# Mutational analysis of a minibinder against a DUF192 domain-containing protein

The starting design is a 90-residue helical minibinder that lays its first and third helices against loops of a DUF192 domain-containing protein from a Deltaproteobacteria bacterium. All structures and binding effects described here are computed rather than measured.

Target sequence: MYRVTRLKDSRVFADPCEVADSILTRFQGLMGKSGLDSGTGLLIEPCNSIHTFFMRFAIDVAYLARDAGNYRVLAIRRGMVPWRVDFPVFGARAVLELPKDGAAALNEGDLLCLS

Starting design: DDELEEAIKPFEKVFRRLERYQEKIARSDQPELAREFKRLLSQLARLIKKLKGGDSSEEERMRYIERIVELIEELMQIIAEYQRKQAEDQ

The two are predicted to dock like this:
């Protein structure tokens, strides 16, 4: 279990944050839920494309590149509804999934630390 | 049942986006990727058509949906490989 913070202001975006290395592990963790718990997150690495097939709730999504031991936000999808898919985001190494509105204060170019 | 019907529109929308992407890959000098993309896209089209038909049981439709999602995942992997190869050529 990890914590995701923005380096510039130490703002916490996810605590706890689980790390998954496959879409299947992500799906198993989300089965039967009506949402991600407030303040929690899921980081999927390696990953550069996410889909919401079979989900029952919306999420916020951040596509991340590696940046010297940290993560830089490349793209954000706010309120991604079920039954959608993103095409691969070039340069993305990981995807951070947050509850709906969990990325409201997050911006492209932000630098995140996983600790 | 209405949830299954609502899945069809998203699948058709993704299919059209993938058709446009096929044109991109076909214009590249990546014939192996283009051939595999076309093959998988044809399978996707057939499964979406089966899902839209009225002759399938609920269990068959769920199996079609699961295979459709797998095909979409495979197509996305080809797109990622295409992107990587395009970046290497620059």
């Amino acid at each position: 279990m990890y914590r995701v913070t923005r380096l510039k202001d130490s703002r916490v975006f996810a605590d706890p944050c689980e790390v998954a290395d496959s879409i299947l592990t992500r799906f198993q963790g989300l089965m039967g839920k009506s949402g991600l718990d407030s303040g929690t997150g899921l980081l999927i690495e390696p990953c550069n494309s996410i889909h919401t097939f079979f989900m029952r709730f919306a999420i916020d999504v951040a596509y991340l590149a590696r940046d010297a031991g940290n993560y830089r936000v490349l793209a954000i999808r706010r309120g991604m509804v079920p039954w959608r898919v993103d095409f691969p985001v070039f340069g993305a190494r990981a995807v951070l999934e947050l509850p709906k509105d969990g990325a409201a204060a997050l911006n492209e170019g932000d630098l995140l630390c996983l600790s | 049942d209405d949830e299954l019907e609502e899945a069809i529109k998203p699948f058709e929308k993704v299919f059209r986006r993938l058709e446009r992407y096929q044109e991109k890959i076909a214009r590249s000098d990546q014939p192996e990727l283009a051939r595999e993309f076309k093959r998988l896209l044809s399978q996707l089209a057939r499964l979406i058509k089966k899902l839209k038909g009225g002759d399938s049981s609920e269990e068959e439709r769920m199996r079609y949906i699961e295979r459709i999602v797998e095909l979409i995942e495979e197509l996305m992997q080809i797109i990622a490989e295409y992107q990587r190869k395009q970046a290497e050529d620059q």

On binder helix 1, A7, P10 and F11 gather around target W83, V14 meets target V85, and R17, L18 and Y21 surround target F87. Binder helix 3 runs from I65, against target F54 and W83, to A87, against target F90. Along this largely hydrophobic interface, binder E73 hydrogen-bonds to target H51, and binder Q83 to the backbone of target P88.

Mutations always refer to the binder. Each variant is built from, and compared with, the best design so far, called the incumbent.

## 1. M76F, A80E and R84N

Binder M76 rests against target V85, F87 and P88, binder A80 against target P88, and binder R84 grazes target F90. Predicted binding is far weaker, so the starting design stays. The variant cannot be placed reliably, leaving its contacts unknown; two larger side chains may crowd target P88.

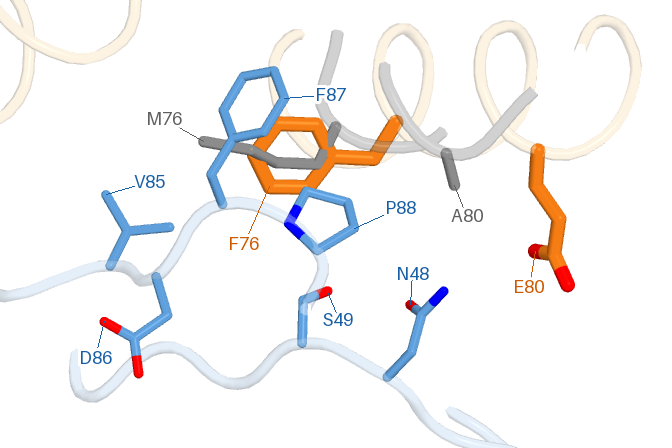
M76F and A80E, with old side chains in gray, new ones in orange, and target N48, S49, V85, D86, F87 and P88 in blue. These views use one predicted model apiece and draw its polar contacts as dashes; only those that persist from model to model count as bonds in the text.

## 2. E6R, K13R and R84E

Binder E6 and K13 have no consistent target contact, and binder R84 only brushes target F90. The variant outperforms the start in silico and becomes the incumbent. Binder R6 finds no steady partner, E84 remains marginal, and R13 approaches the like-charged target R84. Binder I65 and I72 lose target W83 and V85, respectively. These contacts do not explain the gain.

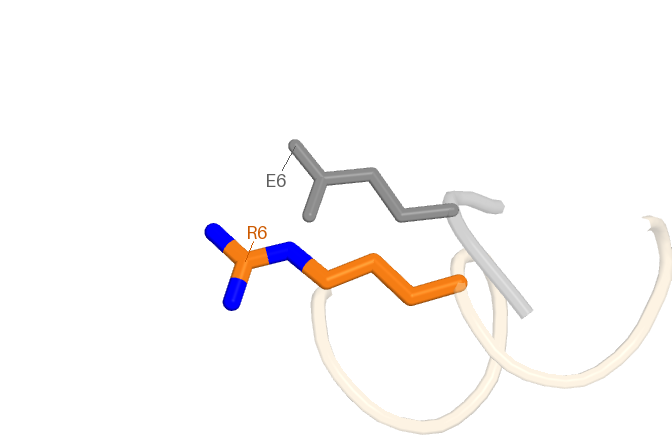
E6R, with no target residue near enough to be drawn.

## 3. R17W, I72V and A80M

In the incumbent, R17 lies against target F87 and hydrogen-bonds to the target V85 backbone; I72 touches target F53, and A80 target P88. The combination is predicted to be severely damaging and is dropped. No dependable binding arrangement emerges, though losing the arginine's hydrogen bond and adding bulk beside target P88 are plausible costs.

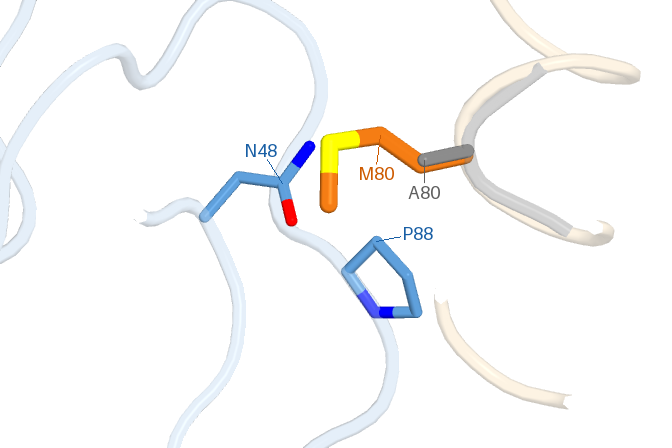
A80M near target N48 and P88, with the variant laid onto the earlier design's pose.

## 4. Y21H and I65T

Binder Y21 and I65 contact target F87 and F54, respectively. These mutations are expected to hurt and are not kept. Both replacements retain their partners, and T65 adds target W83, but binder R17 and Q83 lose their hydrogen bonds to the target backbone. Smaller, more polar side chains may cover the phenylalanines less effectively.

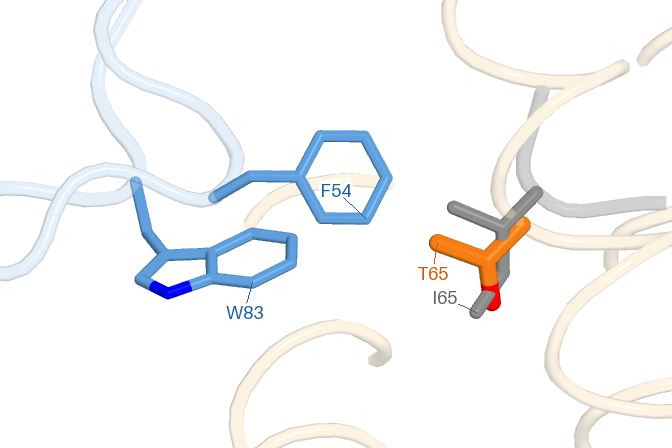
I65T beside target F54 and W83.

## 5. P10A and M76L

Binder P10 sits against target W83, while binder M76 spans target V85, F87 and P88. Predicted binding is about the same, and the incumbent stands. Binder A10 keeps target W83, now joined by binder R6, and L76 keeps target F87 and P88. Both replacements are nonpolar, which probably preserves enough hydrophobic contact.

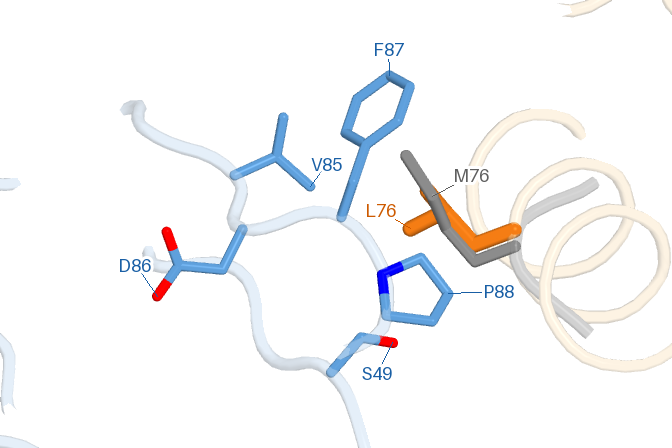
M76L among target S49, V85, D86, F87 and P88.

## 6. P10T, R13K and Q83E

Binder P10 touches target W83, R13 lies near target R84, and Q83 hydrogen-bonds to target P88 while contacting target F90. The variant underperforms in silico and is set aside. Binder T10 reaches target F53 and hydrogen-bonds to the target W83 backbone, but K13 has no steady partner and E83 only skims the glutamine's former partners. Glutamate cannot donate a hydrogen bond to a backbone carbonyl, a possible cost alongside the loss of binder R17's bond.

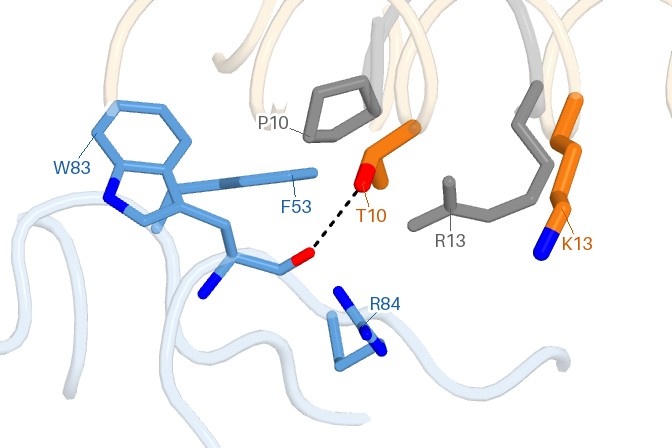
P10T and R13K with target F53, W83 and R84.

## 7. R13E and Q83M

Binder R13 neighbors the positive target R84, and binder Q83 engages target P88 and F90. Predicted binding is weaker, so neither mutation is retained. Binder E13 forms no steady salt bridge, and M83 touches target P88 without hydrogen bonding. The missing bond may matter, although both variants altering Q83 also remove R13.

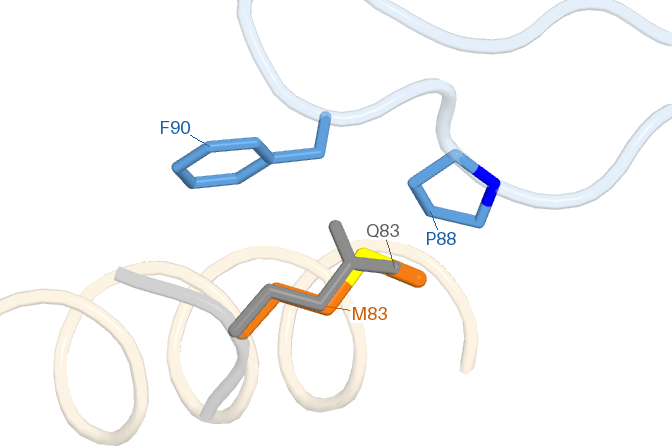
Q83M next to target P88 and F90.

## 8. A7V and R17I

Binder A7 contacts target W83, and binder R17 engages target F87 and the target V85 backbone. The pair is expected to hurt greatly and is discarded. Both nonpolar contacts persist, but isoleucine cannot supply arginine's hydrogen bond, and binder Q83 also loses its bond. Two β-branched residues might additionally destabilize helix 1.

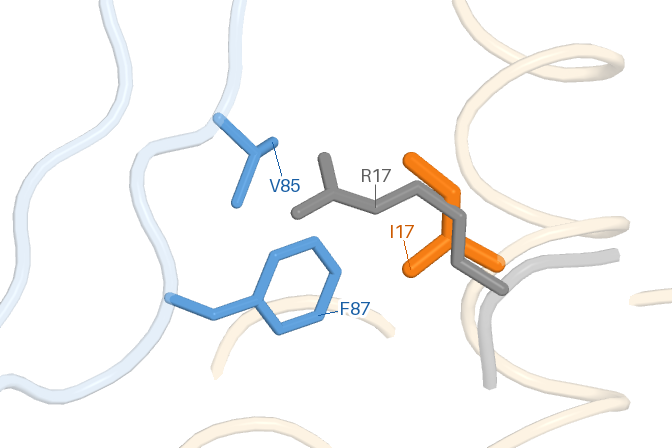
R17I beside target V85 and F87.

## 9. V69W and M76G

Binder V69 nestles among target H51, F53 and F54, and binder M76 covers target V85, F87 and P88. The variant underperforms by a wide margin in silico, leaving the incumbent in place. The binder shifts: W69 meets target I23, C47, S49 and H51, G76 makes only glancing contacts, and binder P10 and F11 leave target W83. Adding bulk at one central position while emptying another probably spoils the fit.

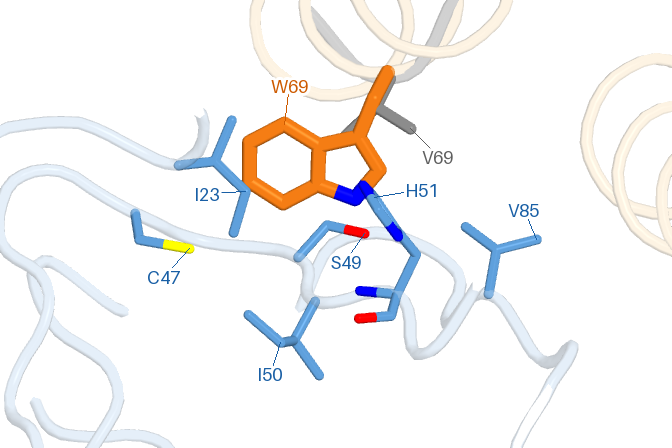
V69W with target I23, C47, S49, I50, H51 and V85, the old binder laid onto the new pose.

## 10. E3L and Q43E

Binder E3 just reaches target W83, while Q43, on binder helix 2, has no steady target contact. The mutations are predicted to be advantageous, and both enter the incumbent. Binder L3 now rests against target W83, whereas E43 remains unengaged. Leucine covering the indole ring is the likelier explanation, though neither mutation is tested alone.

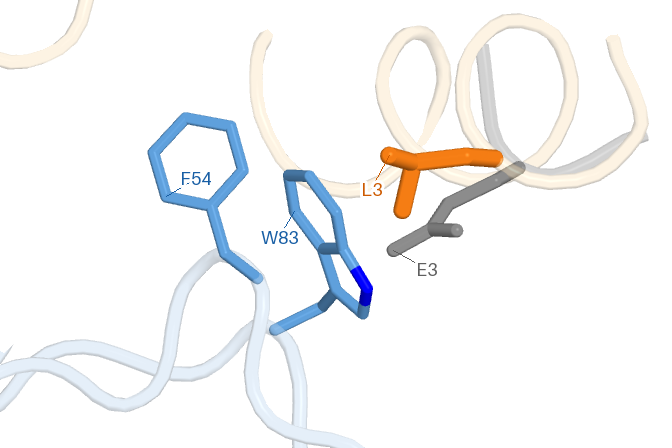
E3L near target F54 and W83.

## 11. D55G, M76L and Y82F

Binder D55, in a loop, and Y82 lack steady target contacts; M76 touches target V85, F87 and P88. The set is predicted to be tolerated without benefit and is not adopted. Binder G55 and F82 stay unengaged, and L76 holds target V85 and F87. Leucine again seems an adequate substitute for methionine.

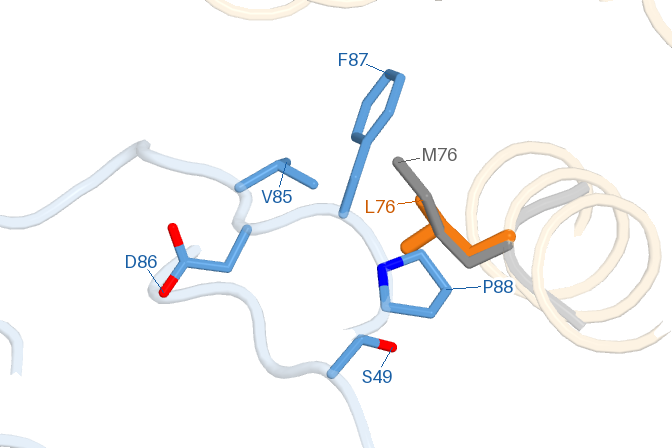
M76L alongside target S49, V85, D86, F87 and P88.

## 12. P10A and A80G

Binder P10 and A80 lie against target W83 and P88, respectively. The pair is predicted to be harmful, and the incumbent remains. Binder A10 keeps its partner, but G80 only grazes target N48 and P88, and binder R17 loses its hydrogen bond. Since P10A appears harmless in variant 5, suspicion falls on glycine, which removes a contacting methyl group and favors helices less.

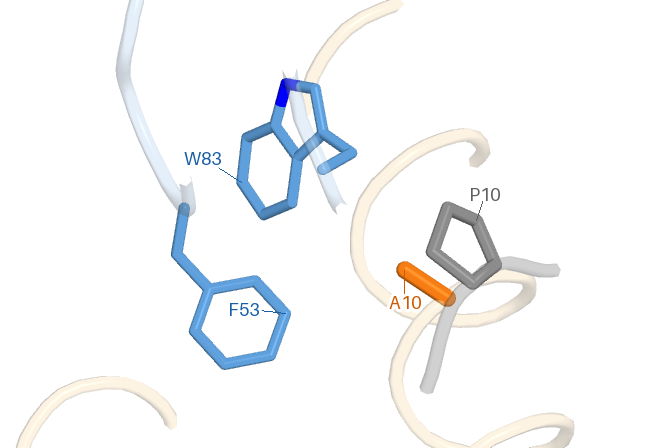
P10A beside target F53 and W83.

## 13. I72V and E73L

Binder I72 contacts target F53, and binder E73 both touches and hydrogen-bonds to target H51. Predicted binding is much weaker, and the variant is dropped. Binder V72 has no consistent partner, while L73 contacts target I23 instead of the histidine. Valine seems too short, and leucine cannot replace the polar interaction; either could contribute.

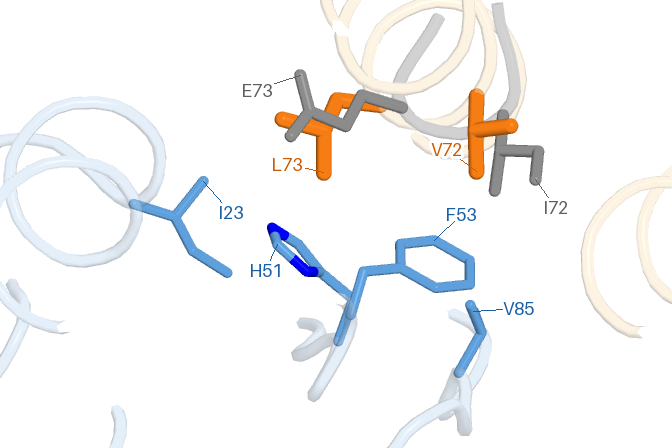
E73L and I72V with target I23, H51, F53 and V85.

## 14. V69I and I79V

Binder V69 meets target H51, F53 and F54; binder I79 meets target F87 and P88. In silico, the variant underperforms and is not kept. Both replacements retain these partners, while binder V14 gains target F87 and binder R17 loses its hydrogen bond. The contacts offer only a partial explanation, perhaps reflecting sensitivity to side-chain size.

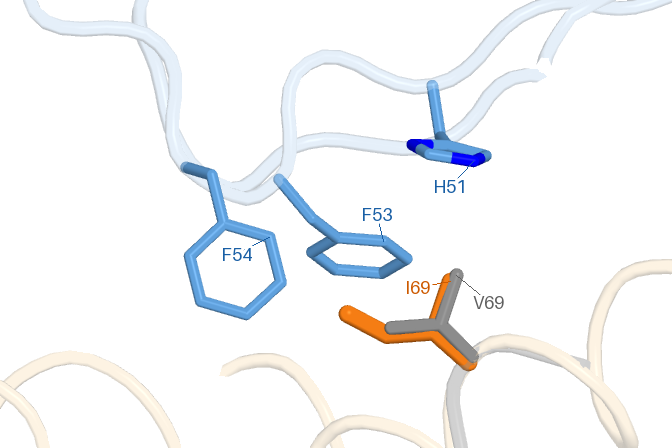
V69I among target H51, F53 and F54.

## 15. P10V and V69S

Binder P10 adjoins target W83, and binder V69 bridges target H51, F53 and F54. Together the mutations are expected to hurt, so the incumbent holds. Binder V10 only brushes target F53 and W83, S69 retains just target F53, and both hydrogen bonds to the target backbone disappear. Serine is probably too small and polar for this aromatic cluster, though P10V may share responsibility.

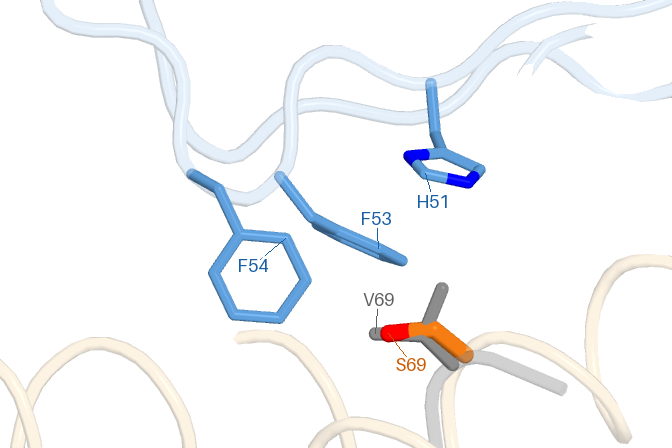
V69S facing target H51, F53 and F54.

## 16. E73D and A87L

Binder E73 hydrogen-bonds to target H51, and binder A87 touches target F90. The combination is predicted to be strongly damaging and is rejected. Binder L87 keeps its partner, but D73 scarcely reaches target I23 and H51, and binder Q83 loses its hydrogen bond. Aspartate preserves the charge but is one methylene shorter, suggesting that reach matters; leucine's bulk may also contribute.

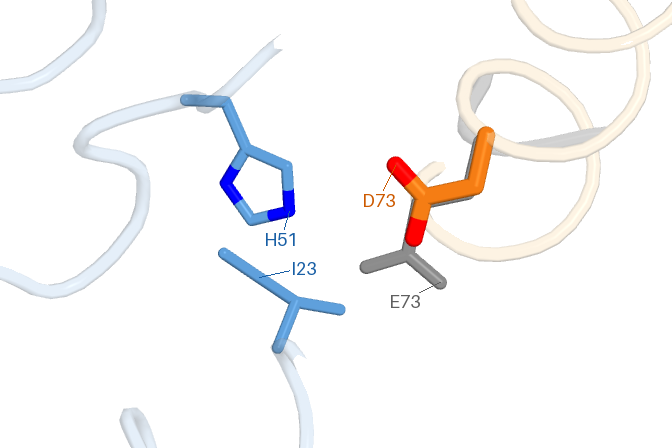
E73D near target I23 and H51.

## The resulting design and what the target favors

The best design overall is variant 10, which carries E3L, E6R, K13R, Q43E and R84E. Its predicted binding is stronger than the start's, and its interface is modelled with confidence.

Final design: DDLLERAIKPFERVFRRLERYQEKIARSDQPELAREFKRLLSELARLIKKLKGGDSSEEERMRYIERIVELIEELMQIIAEYQEKQAEDQ

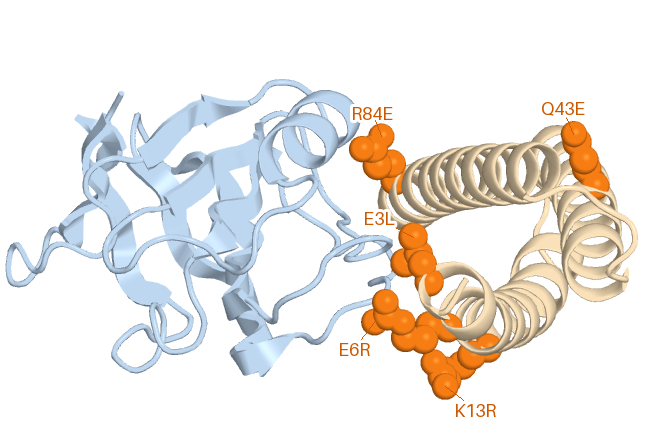
The whole final complex, with the target pale blue, the binder pale orange and side chains differing from the start as orange spheres.

The predictions favor closely fitted, mostly nonpolar side chains over the target's aromatic loops. Binder L3, A7, P10 and F11 cover target W83; binder M62, I65, V69 and I72 cover the target F53–F54 patch; and binder L18, Y21, M76, I79 and A80 cover the target F87–P88 patch. Alanine appears acceptable at binder position 10, and leucine at 76.

They also favor three polar side chains with enough reach to hydrogen-bond: binder E73 to target H51, and binder R17 and Q83 to the backbone of target V85 and P88, respectively.

Because the mutations come in groups, single-position preferences remain inferences. On that basis, the predictions argue against replacing those three polar residues, resizing binder V69 or A80, shortening binder I72 or I79, making binder Y21 and I65 smaller and more polar, or placing glycine or phenylalanine at binder position 76.